# Designing a nanobody against the copper chaperone CopZ

Target, CopZ from an unclassified Desulfotomaculum: MAGQQTISLKVSGMSSMHCRAAVQDALTGIAGVKFAEVNLDQGKATVVFDPEVATVDKMREAIKQSGFEVV

Starting nanobody: QVQLVESGGSLVQPGGSLRLSCAASGRITSDFIIGWFRQAPGKEREFVAAISLSTGNINYADSAKGRFTLSRDNTKNTVYLQMNSLKPDDTAVYYCAAIDQSPDGDYGEVDTYWGQGTQVTVSS

Predicted structure:
Amino acid sequence: MAGQQTISLKVSGMSSMHCRAAVQDALTGIAGVKFAEVNLDQGKATVVFDPEVATVDKMREAIKQSGFEVV
Amino acid sequence: QVQLVESGGSLVQPGGSLRLSCAASGRITSDFIIGWFRQAPGKEREFVAAISLSTGNINYADSAKGRFTLSRDNTKNTVYLQMNSLKPDDTAVYYCAAIDQSPDGDYGEVDTYWGQGTQVTVSS
């Protein structure tokens, strides 16, 4: 569908379910992000978003502001 | 290749219930997320509910919490969305989606597979 893209981001420093929830909330709070799932064990965040509204740089910044490393 | 076939969309009265099914076939691995999105006329497609096959985590949109239940058949690659207490605002085409979280090589863009959609209409 137009205006829809999915990306996988590497996130390190997550050690608990509270960390997962924090990253997931930070991502879903970005305008244009439609869905986010954080896999704690694999250190991955999977994000469905509108690339005309949300940017990967904003996602990276939101994760860093939550206190985690992102690649 | 992954194929998704939705079924169960219908016309129902407010307060009614429907069960949507998504049959997934092809190369489905434990790295997939399978779930539901919906799109009402003139609106953007929005998230409803999804399950991660690797973690078993289920996520619901705020609009679905308490009314919709996502489940999967342990013997099939089939995901169900039980929709209760339906409202006119739930009227939409419901799409099944399968997200392959395992990108080739480095992190980046990953494939999402979509079904054809099934129409749900809640009308008084």
């Amino acid at each position: 569908m137009a205006g829809q893209q999915t990306i996988s981001l590497k996130v390190s420093g997550m050690s608990s379910m509270h960390c997962r929830a924090a990253v997931q909330d930070a991502l879903t709070g970005i305008a244009g992000v439609k869905f986010a799932e954080v896999n704690l064990d694999q250190g991955k965040a999977t994000v469905v978003f509108d690339p005309e509204v949300a940017t990967v740089d904003k996602m990276r910044e939101a994760i860093k502001q939550s206190g985690f490393e992102v690649v | 290749q992954v194929q998704l076939v939705e079924s169960g969309g219908s016309l129902v009265q407010p307060g009614g219930s429907l069960r949507l099914s998504c049959a997934a076939s092809g190369r489905i691995t434990s790295d997939f997320i399978i779930g539901w999105f919906r799109q009402a006329p003139g609106k953007e497609r929005e998230f409803v509910a999804a399950i991660s096959l690797s973690t078993g985590n289920i996520n619901y949109a705020d609009s679905a919490k308490g009314r919709f239940t996502l489940s999967r058949d342990n013997t099939k690659n089939t995901v169900y969305l039980q929709m209760n207490s339906l409202k006119p605002d739930d009227t939409a085409v419901y799409y099944c989606a399968a997200i392959d979280q395992s990108p080739d090589g480095d992190y980046g863009e990953v494939d999402t597979y979509w079904g054809q959609g099934t129409q749900v209409t809640v009308s008084s």

The site lies mainly on the target's strands. Target Phe35 meets the binder's framework and all three CDR loops, Glu37 and Asn39 face CDR2, and the stretch from Thr6 to Lys10 runs alongside CDR3.

All structures and binding effects here are computed predictions, not measurements. Numbering is sequential along each chain, with no antibody scheme. Substituted residues belong to the binder and the residues they touch to the target. Each round alters the working design, the best so far.

## Round 1

Problem: Asn57 touches Arg20 and hydrogen-bonds to Glu37, Ile99 rests on Phe35, and Val110 pairs backbones with Thr6. What is the predicted net effect of N57G+I99T+V110T on binding?

Solution: A large loss. No reliable pose emerges. Removing a side chain and making two hydrophobic ones polar may strip away too much packing.

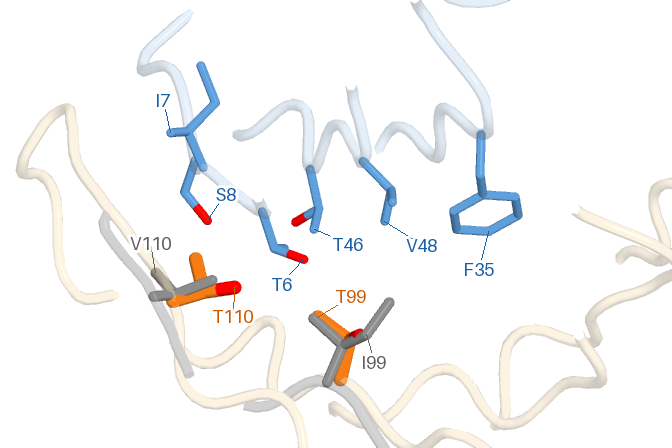
V110T and I99T near target Thr6, Phe35 and Val48, with old side chains gray, new ones orange and target residues blue. Only one of the repeated predictions is pictured each time, with dashes for its possible hydrogen bonds; a bond that most other predictions lack is treated as absent in the text.

## Round 2

Problem: Asn59 hydrogen-bonds to Gln24 and Glu37 and touches Phe35, while Gly108 pairs backbones with Ser8. In what direction, if any, would N59W+G108A move predicted binding?

Solution: Sharply downward, with no dependable pose. Tryptophan may be too bulky for asparagine's polar niche, though alanine could also disturb the backbone pairing.

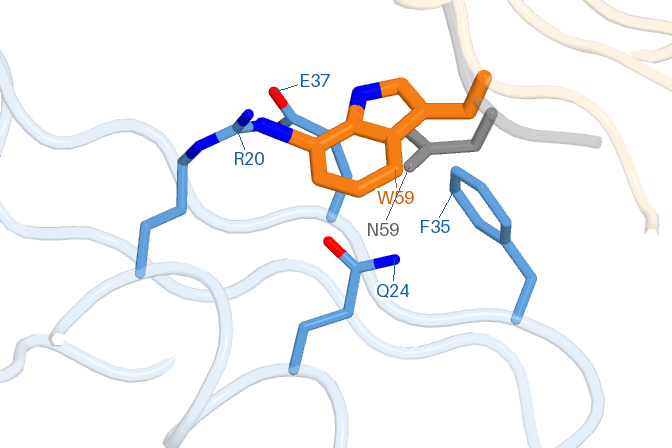
N59W near target Gln24, Phe35 and Glu37.

## Round 3

Problem: Ile33 and Ile99 lie against Phe35, the former also against Glu37 and Thr46. Ser54 hydrogen-bonds to Asn39, and Thr55 grazes Glu37 and Asn39. Should I33M+S54D+T55I+I99L be considered a downgrade?

Solution: Yes, a large predicted one, and the placement is uncertain. Aspartate near Glu37 may be repelled, or the packing around Phe35 spoiled.

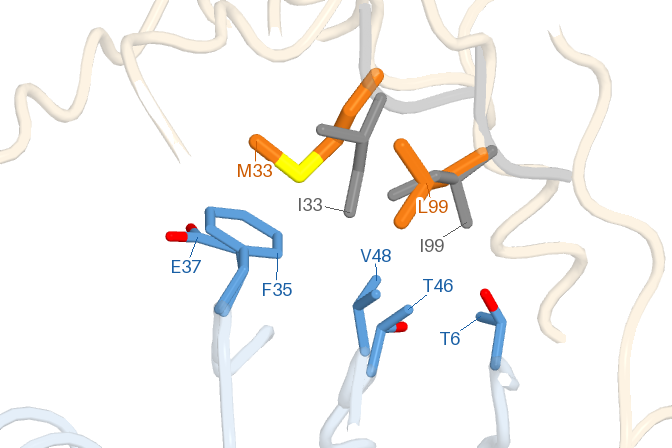
I33M and I99L near target Phe35, Glu37 and Thr46.

## Round 4

Problem: Asp31 brushes Gln42, Ser54 bonds to Asn39, and Pro103 skims Lys44. What net effect is expected from D31Y+S54K+P103D?

Solution: Essentially none, so the working design stays. In a shifted pose, Tyr31 hydrogen-bonds to Asp41, Lys54 forms a salt bridge with it, and Asp103 makes a backbone hydrogen bond to Lys44. Losses elsewhere, including binder Glu44's salt bridge to target Lys34, may cancel these gains.

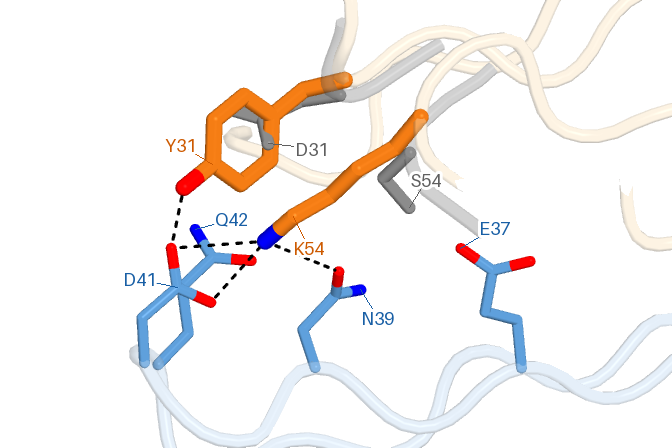
S54K and D31Y near target Asn39, Asp41 and Gln42, with the old binder laid onto the new pose.

## Round 5

Problem: Thr55 grazes Glu37 and Asn39, Asn59 bonds to Gln24 and Glu37, Tyr107 covers Ser8, Leu9, Lys10 and Lys44, and Gly108 pairs with Ser8. Which way, if any, would T55Q+N59Y+Y107F+G108P move predicted binding?

Solution: Downward. Gln55 reaches Asn39 and Pro108 keeps the backbone bond, but Tyr59 offers only packing and Phe107 has no steady contact. The lost polar groups may matter.

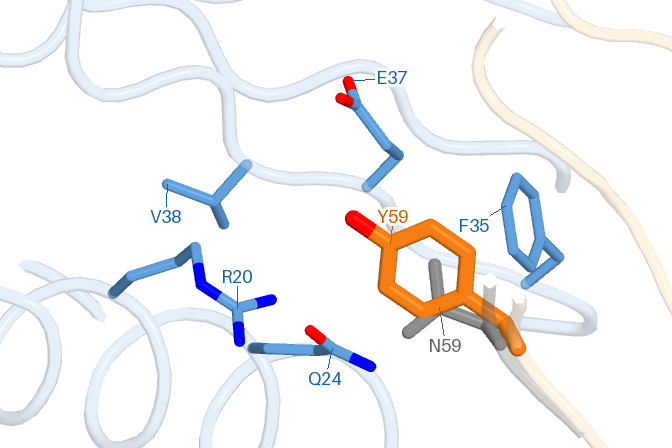
N59Y near target Gln24, Phe35 and Glu37.

## Round 6

Problem: Ser54 bonds to Asn39, Asn57 touches Arg20 and bonds to Glu37, and Glu109 rests on Gln5. Is S54R+N57R+E109P a predicted downgrade?

Solution: No, an upgrade, and it becomes the working design. Arg54 lies against Asn39, while Arg57 meets Gln24 and hydrogen-bonds to the Ala36 backbone. Pro109 makes only glancing contact. Long, positive side chains plausibly suit the surroundings of acidic Glu37, though no substitution is tested alone.

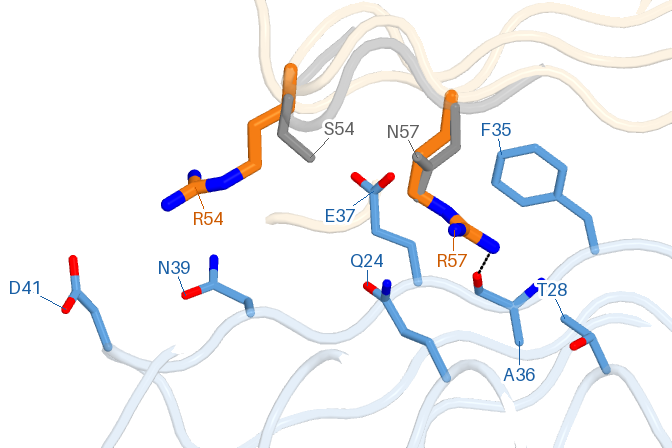
N57R and S54R near target Gln24, Ala36, Glu37 and Asn39, with the old binder laid onto the new pose.

## Round 7

Problem: Ser52 now touches Phe35 and bonds to Glu37. Tyr107 covers Ser8 through Lys10 and Lys44, and bonds to the Gln42 backbone. What is the computed net effect of S52G+Y107P?

Solution: A large loss. Both new residues scarcely reach the target, probably because glycine lacks the hydroxyl and proline the broad aromatic ring.

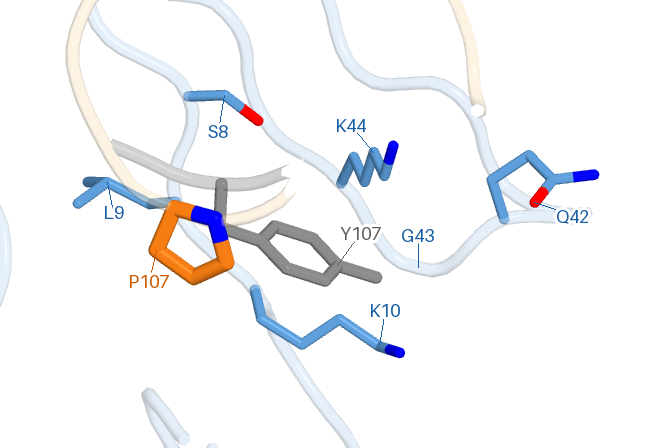
Y107P near target Ser8, Lys10 and Lys44.

## Round 8

Problem: Ser52 bonds to Glu37 and Asn59 to the Lys34 backbone, both beside Phe35. Pro109 skims Thr6 and Ile7. Where would S52Y+N59L+P109R take predicted binding?

Solution: Far downward, with no trustworthy pose. Tyrosine may crowd Phe35, and leucine's side chain cannot hydrogen-bond.

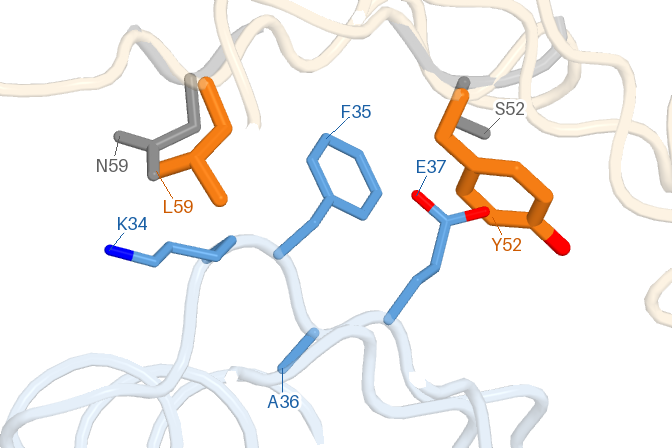
N59L and S52Y near target Lys34, Phe35 and Glu37, with the variant laid onto the earlier design's pose.

## Round 9

Problem: Thr55 now packs against Glu37 and hydrogen-bonds to it, while Asp104 has no stable partner. Should we expect T55S+D104N to be a downgrade?

Solution: No, a predicted upgrade, which is carried forward. Ser55 keeps the hydrogen bond without threonine's methyl group, and Asn104 remains unengaged. The contacts do not explain the gain.

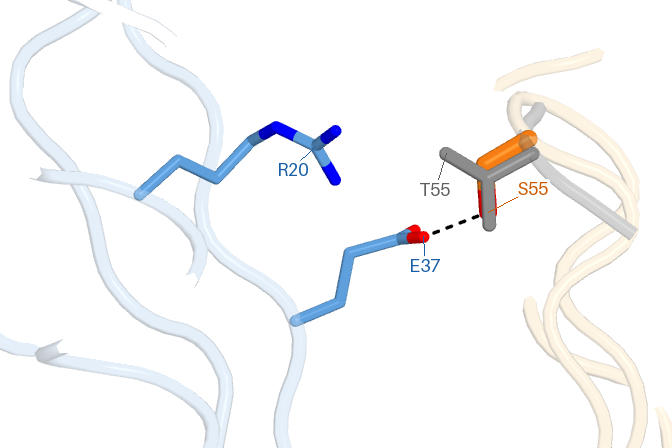
T55S near target Arg20 and Glu37.

## Round 10

Problem: Arg57 lies against Gln24 and Phe35 and bonds to the Ala36 backbone, while Pro109 skims Thr6 and Ile7. What net effect is predicted for R57Y+P109V?

Solution: A loss. Tyr57 retains only Phe35, and Val109 stays peripheral. A ring seems a poor replacement for arginine's reach and hydrogen bonding.

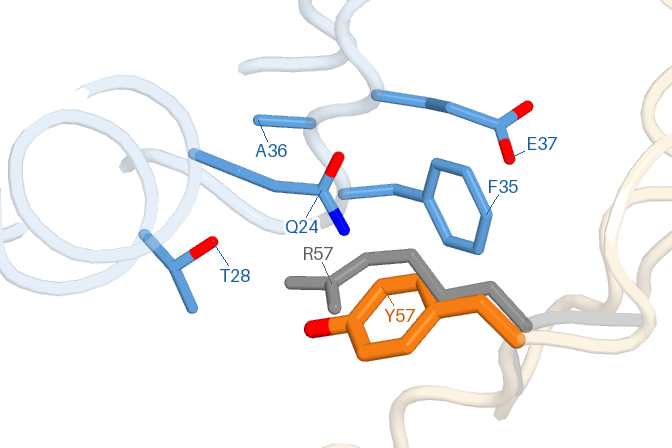
R57Y near target Gln24, Phe35 and Ala36.

## Round 11

Problem: Ile58 brushes Phe35, Ser102 brushes Gln42 and Lys44, Asn104 has no steady partner, and Pro109 skims Thr6 and Ile7. In what direction would I58T+S102E+N104D+P109E move modelled binding?

Solution: Upward, giving a new working design with the starting residues restored at 104 and 109. Glu102 forms a salt bridge with Lys44 and hydrogen-bonds to Asn39, while Glu109 bonds to Gln5. Thr58 and Asp104 add no contacts. The new charge pair is a plausible contributor, but is not isolated.

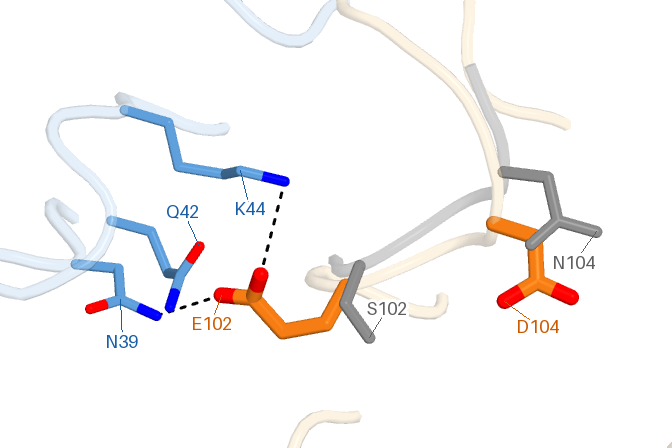
S102E and N104D with target Asn39, Gln42 and Lys44.

## Round 12

Problem: Ser52 touches Phe35 and bonds to Glu37, while Thr58 only brushes Phe35. Is S52A+T58V a predicted downgrade?

Solution: Yes, a large one. Ala52 still packs but cannot make the hydrogen bond, and binder Arg54 loses its salt bridge to Glu37. Val58 remains marginal, so the missing hydroxyl at 52 is the likelier cause.

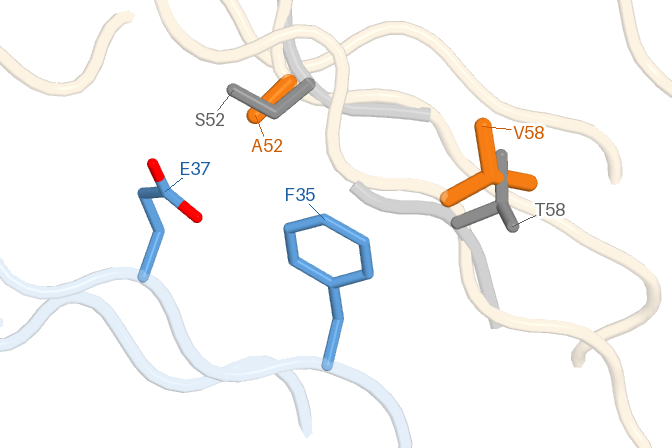
S52A and T58V near target Phe35 and Glu37.

## Round 13

Problem: Gln101 bonds to Glu37 and touches Thr46, Gly108 pairs with Ser8, and Glu109 bonds to Gln5. What net effect is expected from Q101Y+G108F+E109L?

Solution: A large loss, with no credible pose. Bulky, more hydrophobic side chains probably disrupt CDR3's polar fit along the strands.

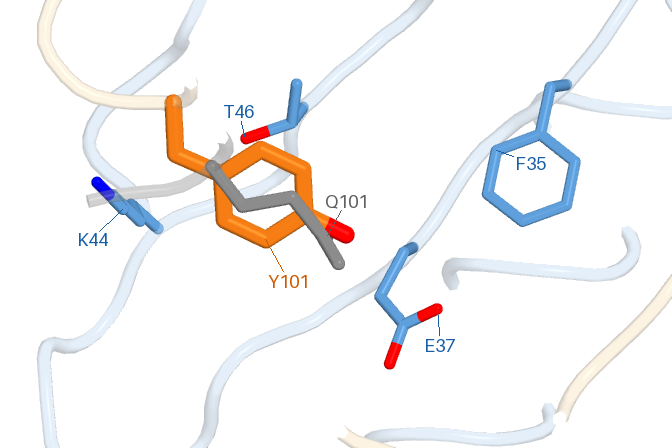
Q101Y near target Glu37, Lys44 and Thr46.

## Round 14

Problem: Arg57 spans Gln24 and Phe35 through Glu37, Glu102 bridges to Lys44, Tyr107 covers Ser8 through Lys10 and Lys44, and Thr112 grazes Thr6. Which way would R57N+E102S+Y107V+T112I move predicted binding?

Solution: Steeply downward. The pose shifts, leaving Asn57 on Arg20, Ser102 without the salt bridge and Val107 on Leu9 alone, while Ile112 still just grazes Thr6. The shorter side chains apparently give up several anchors together.

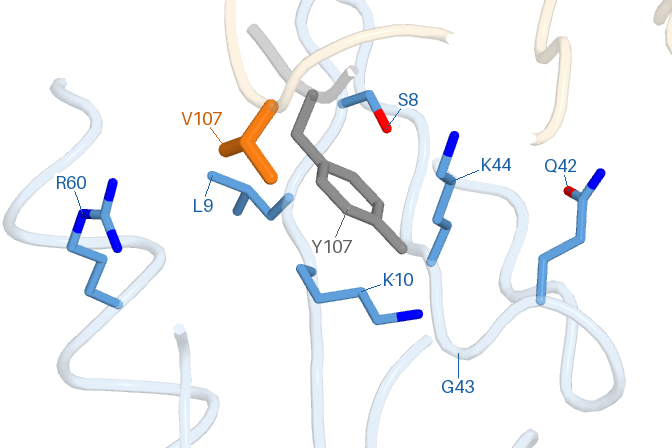
Y107V near target Ser8, Leu9, Lys10 and Lys44.

## Round 15

Problem: Arg54 forms a salt bridge with Glu37 and touches Asn39, while Gln101 bonds to Glu37 and touches Thr46. Should R54Y+Q101S count as a downgrade?

Solution: Yes, a large predicted one. Tyr54 makes only faint contacts. Ser101 keeps Thr46 and gains a backbone bond to Lys44, but binder Glu102 loses its salt bridge. Loosening the hold on Glu37 from both loops likely hurts.

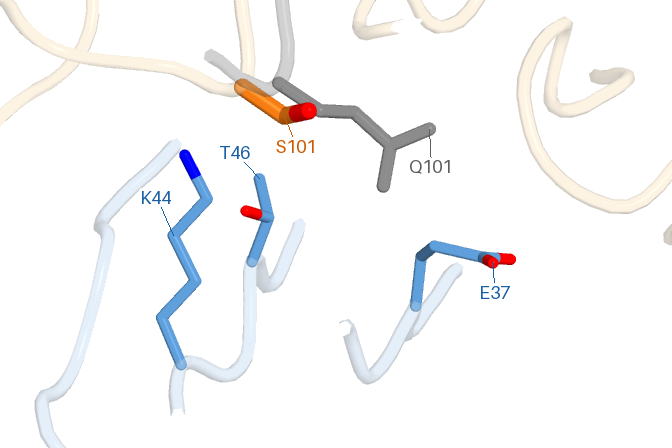
Q101S near target Glu37, Lys44 and Thr46.

## Round 16

Problem: Ala50 and Ser52 sit against Phe35, Ser52 and Arg54 engage Glu37, and Gly108 pairs with Ser8. What is the computed net effect of A50S+S52W+R54K+G108L?

Solution: A large loss, and no convincing pose. Tryptophan and leucine may not fit where such small residues sit.

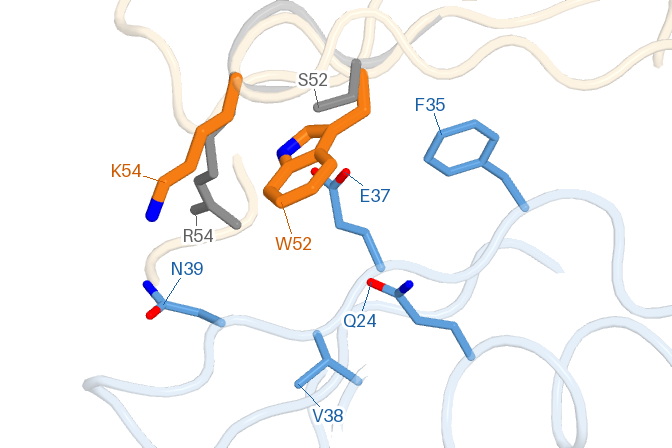
S52W and R54K near target Phe35, Glu37 and Asn39, with the variant laid onto the earlier design's pose.

## Round 17

Problem: Gln101 bonds to Glu37, Tyr107 covers Ser8 through Lys10 and Lys44, and Gly108 pairs with Ser8. Where would Q101R+Y107D+G108F take predicted binding?

Solution: Far downward, again without a reliable pose. The charges look complementary to the target, but probably cannot offset losing tyrosine's ring and crowding the backbone pairing.

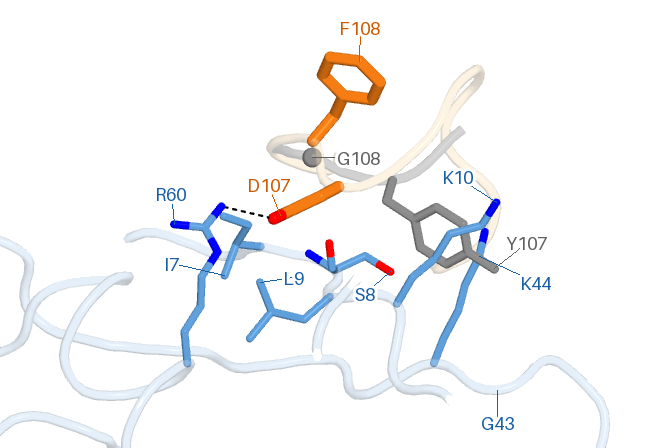
Y107D and G108F near target Ser8, Lys10 and Lys44.

## Round 18

Problem: Ser52 and Arg54 engage Glu37, and Gly108 pairs with Ser8. Is S52Q+R54K+G108D expected to be a downgrade?

Solution: Yes, a large predicted one. In a shifted pose, Gln52 still bonds to Glu37, but Lys54 finds no steady partner and Asp108 loses the backbone pairing. Keeping similar chemistry seems insufficient when the shape changes.

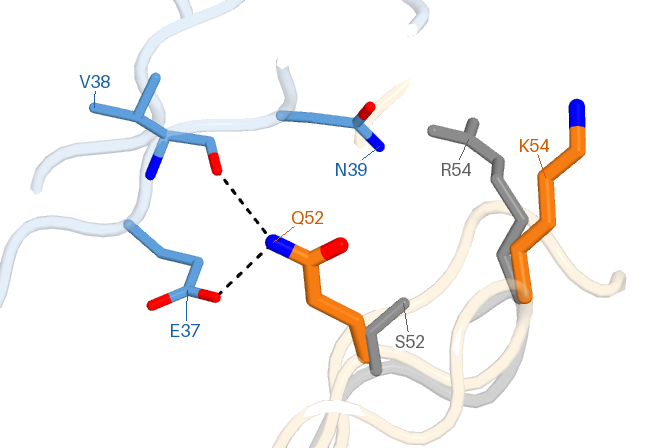
S52Q and R54K near target Glu37 and Asn39, with the old binder laid onto the new pose.

## What this target wants

The best design comes from round 11 and carries S54R+T55S+N57R+I58T+S102E. It is predicted to bind far better than the start, with a confidently modelled interface.

Final nanobody: QVQLVESGGSLVQPGGSLRLSCAASGRITSDFIIGWFRQAPGKEREFVAAISLRSGRTNYADSAKGRFTLSRDNTKNTVYLQMNSLKPDDTAVYYCAAIDQEPDGDYGEVDTYWGQGTQVTVSS

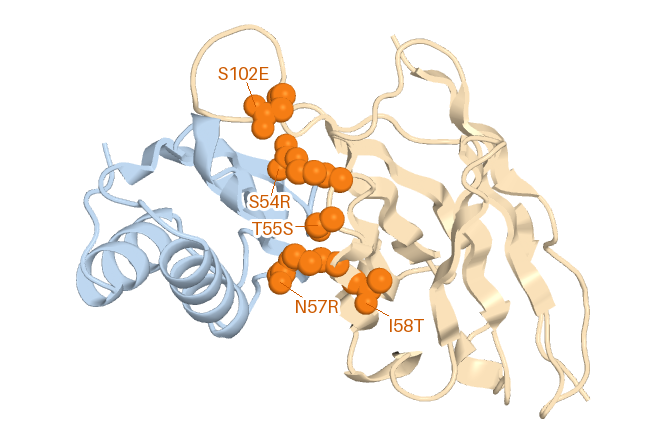
The whole final complex, with the target pale blue, the binder pale orange and side chains that differ from the start as orange spheres.

The predictions favor surrounding target Glu37 with hydrogen-bond donors and positive charge, here the binder's Ser52, Arg54, Ser55 and Gln101. Binder Arg57 and Asn59 add bonds to the target backbone and join Ile33 and Ala50 around target Phe35.

In CDR3, they favor an acidic residue at 102 facing target Lys44, tyrosine at 107 across target Ser8 through Lys10, and hydrophobic Ile99 and Val110 against target Thr6. Binder Gly108 and Val110 pair backbones with that strand.

They disfavor replacing the binder's Ser52, Asn59, Gln101, Tyr107 or Gly108, whether by adding bulk or removing polar groups. Every variant that does so is predicted to bind worse, although each carries other substitutions that may share the blame.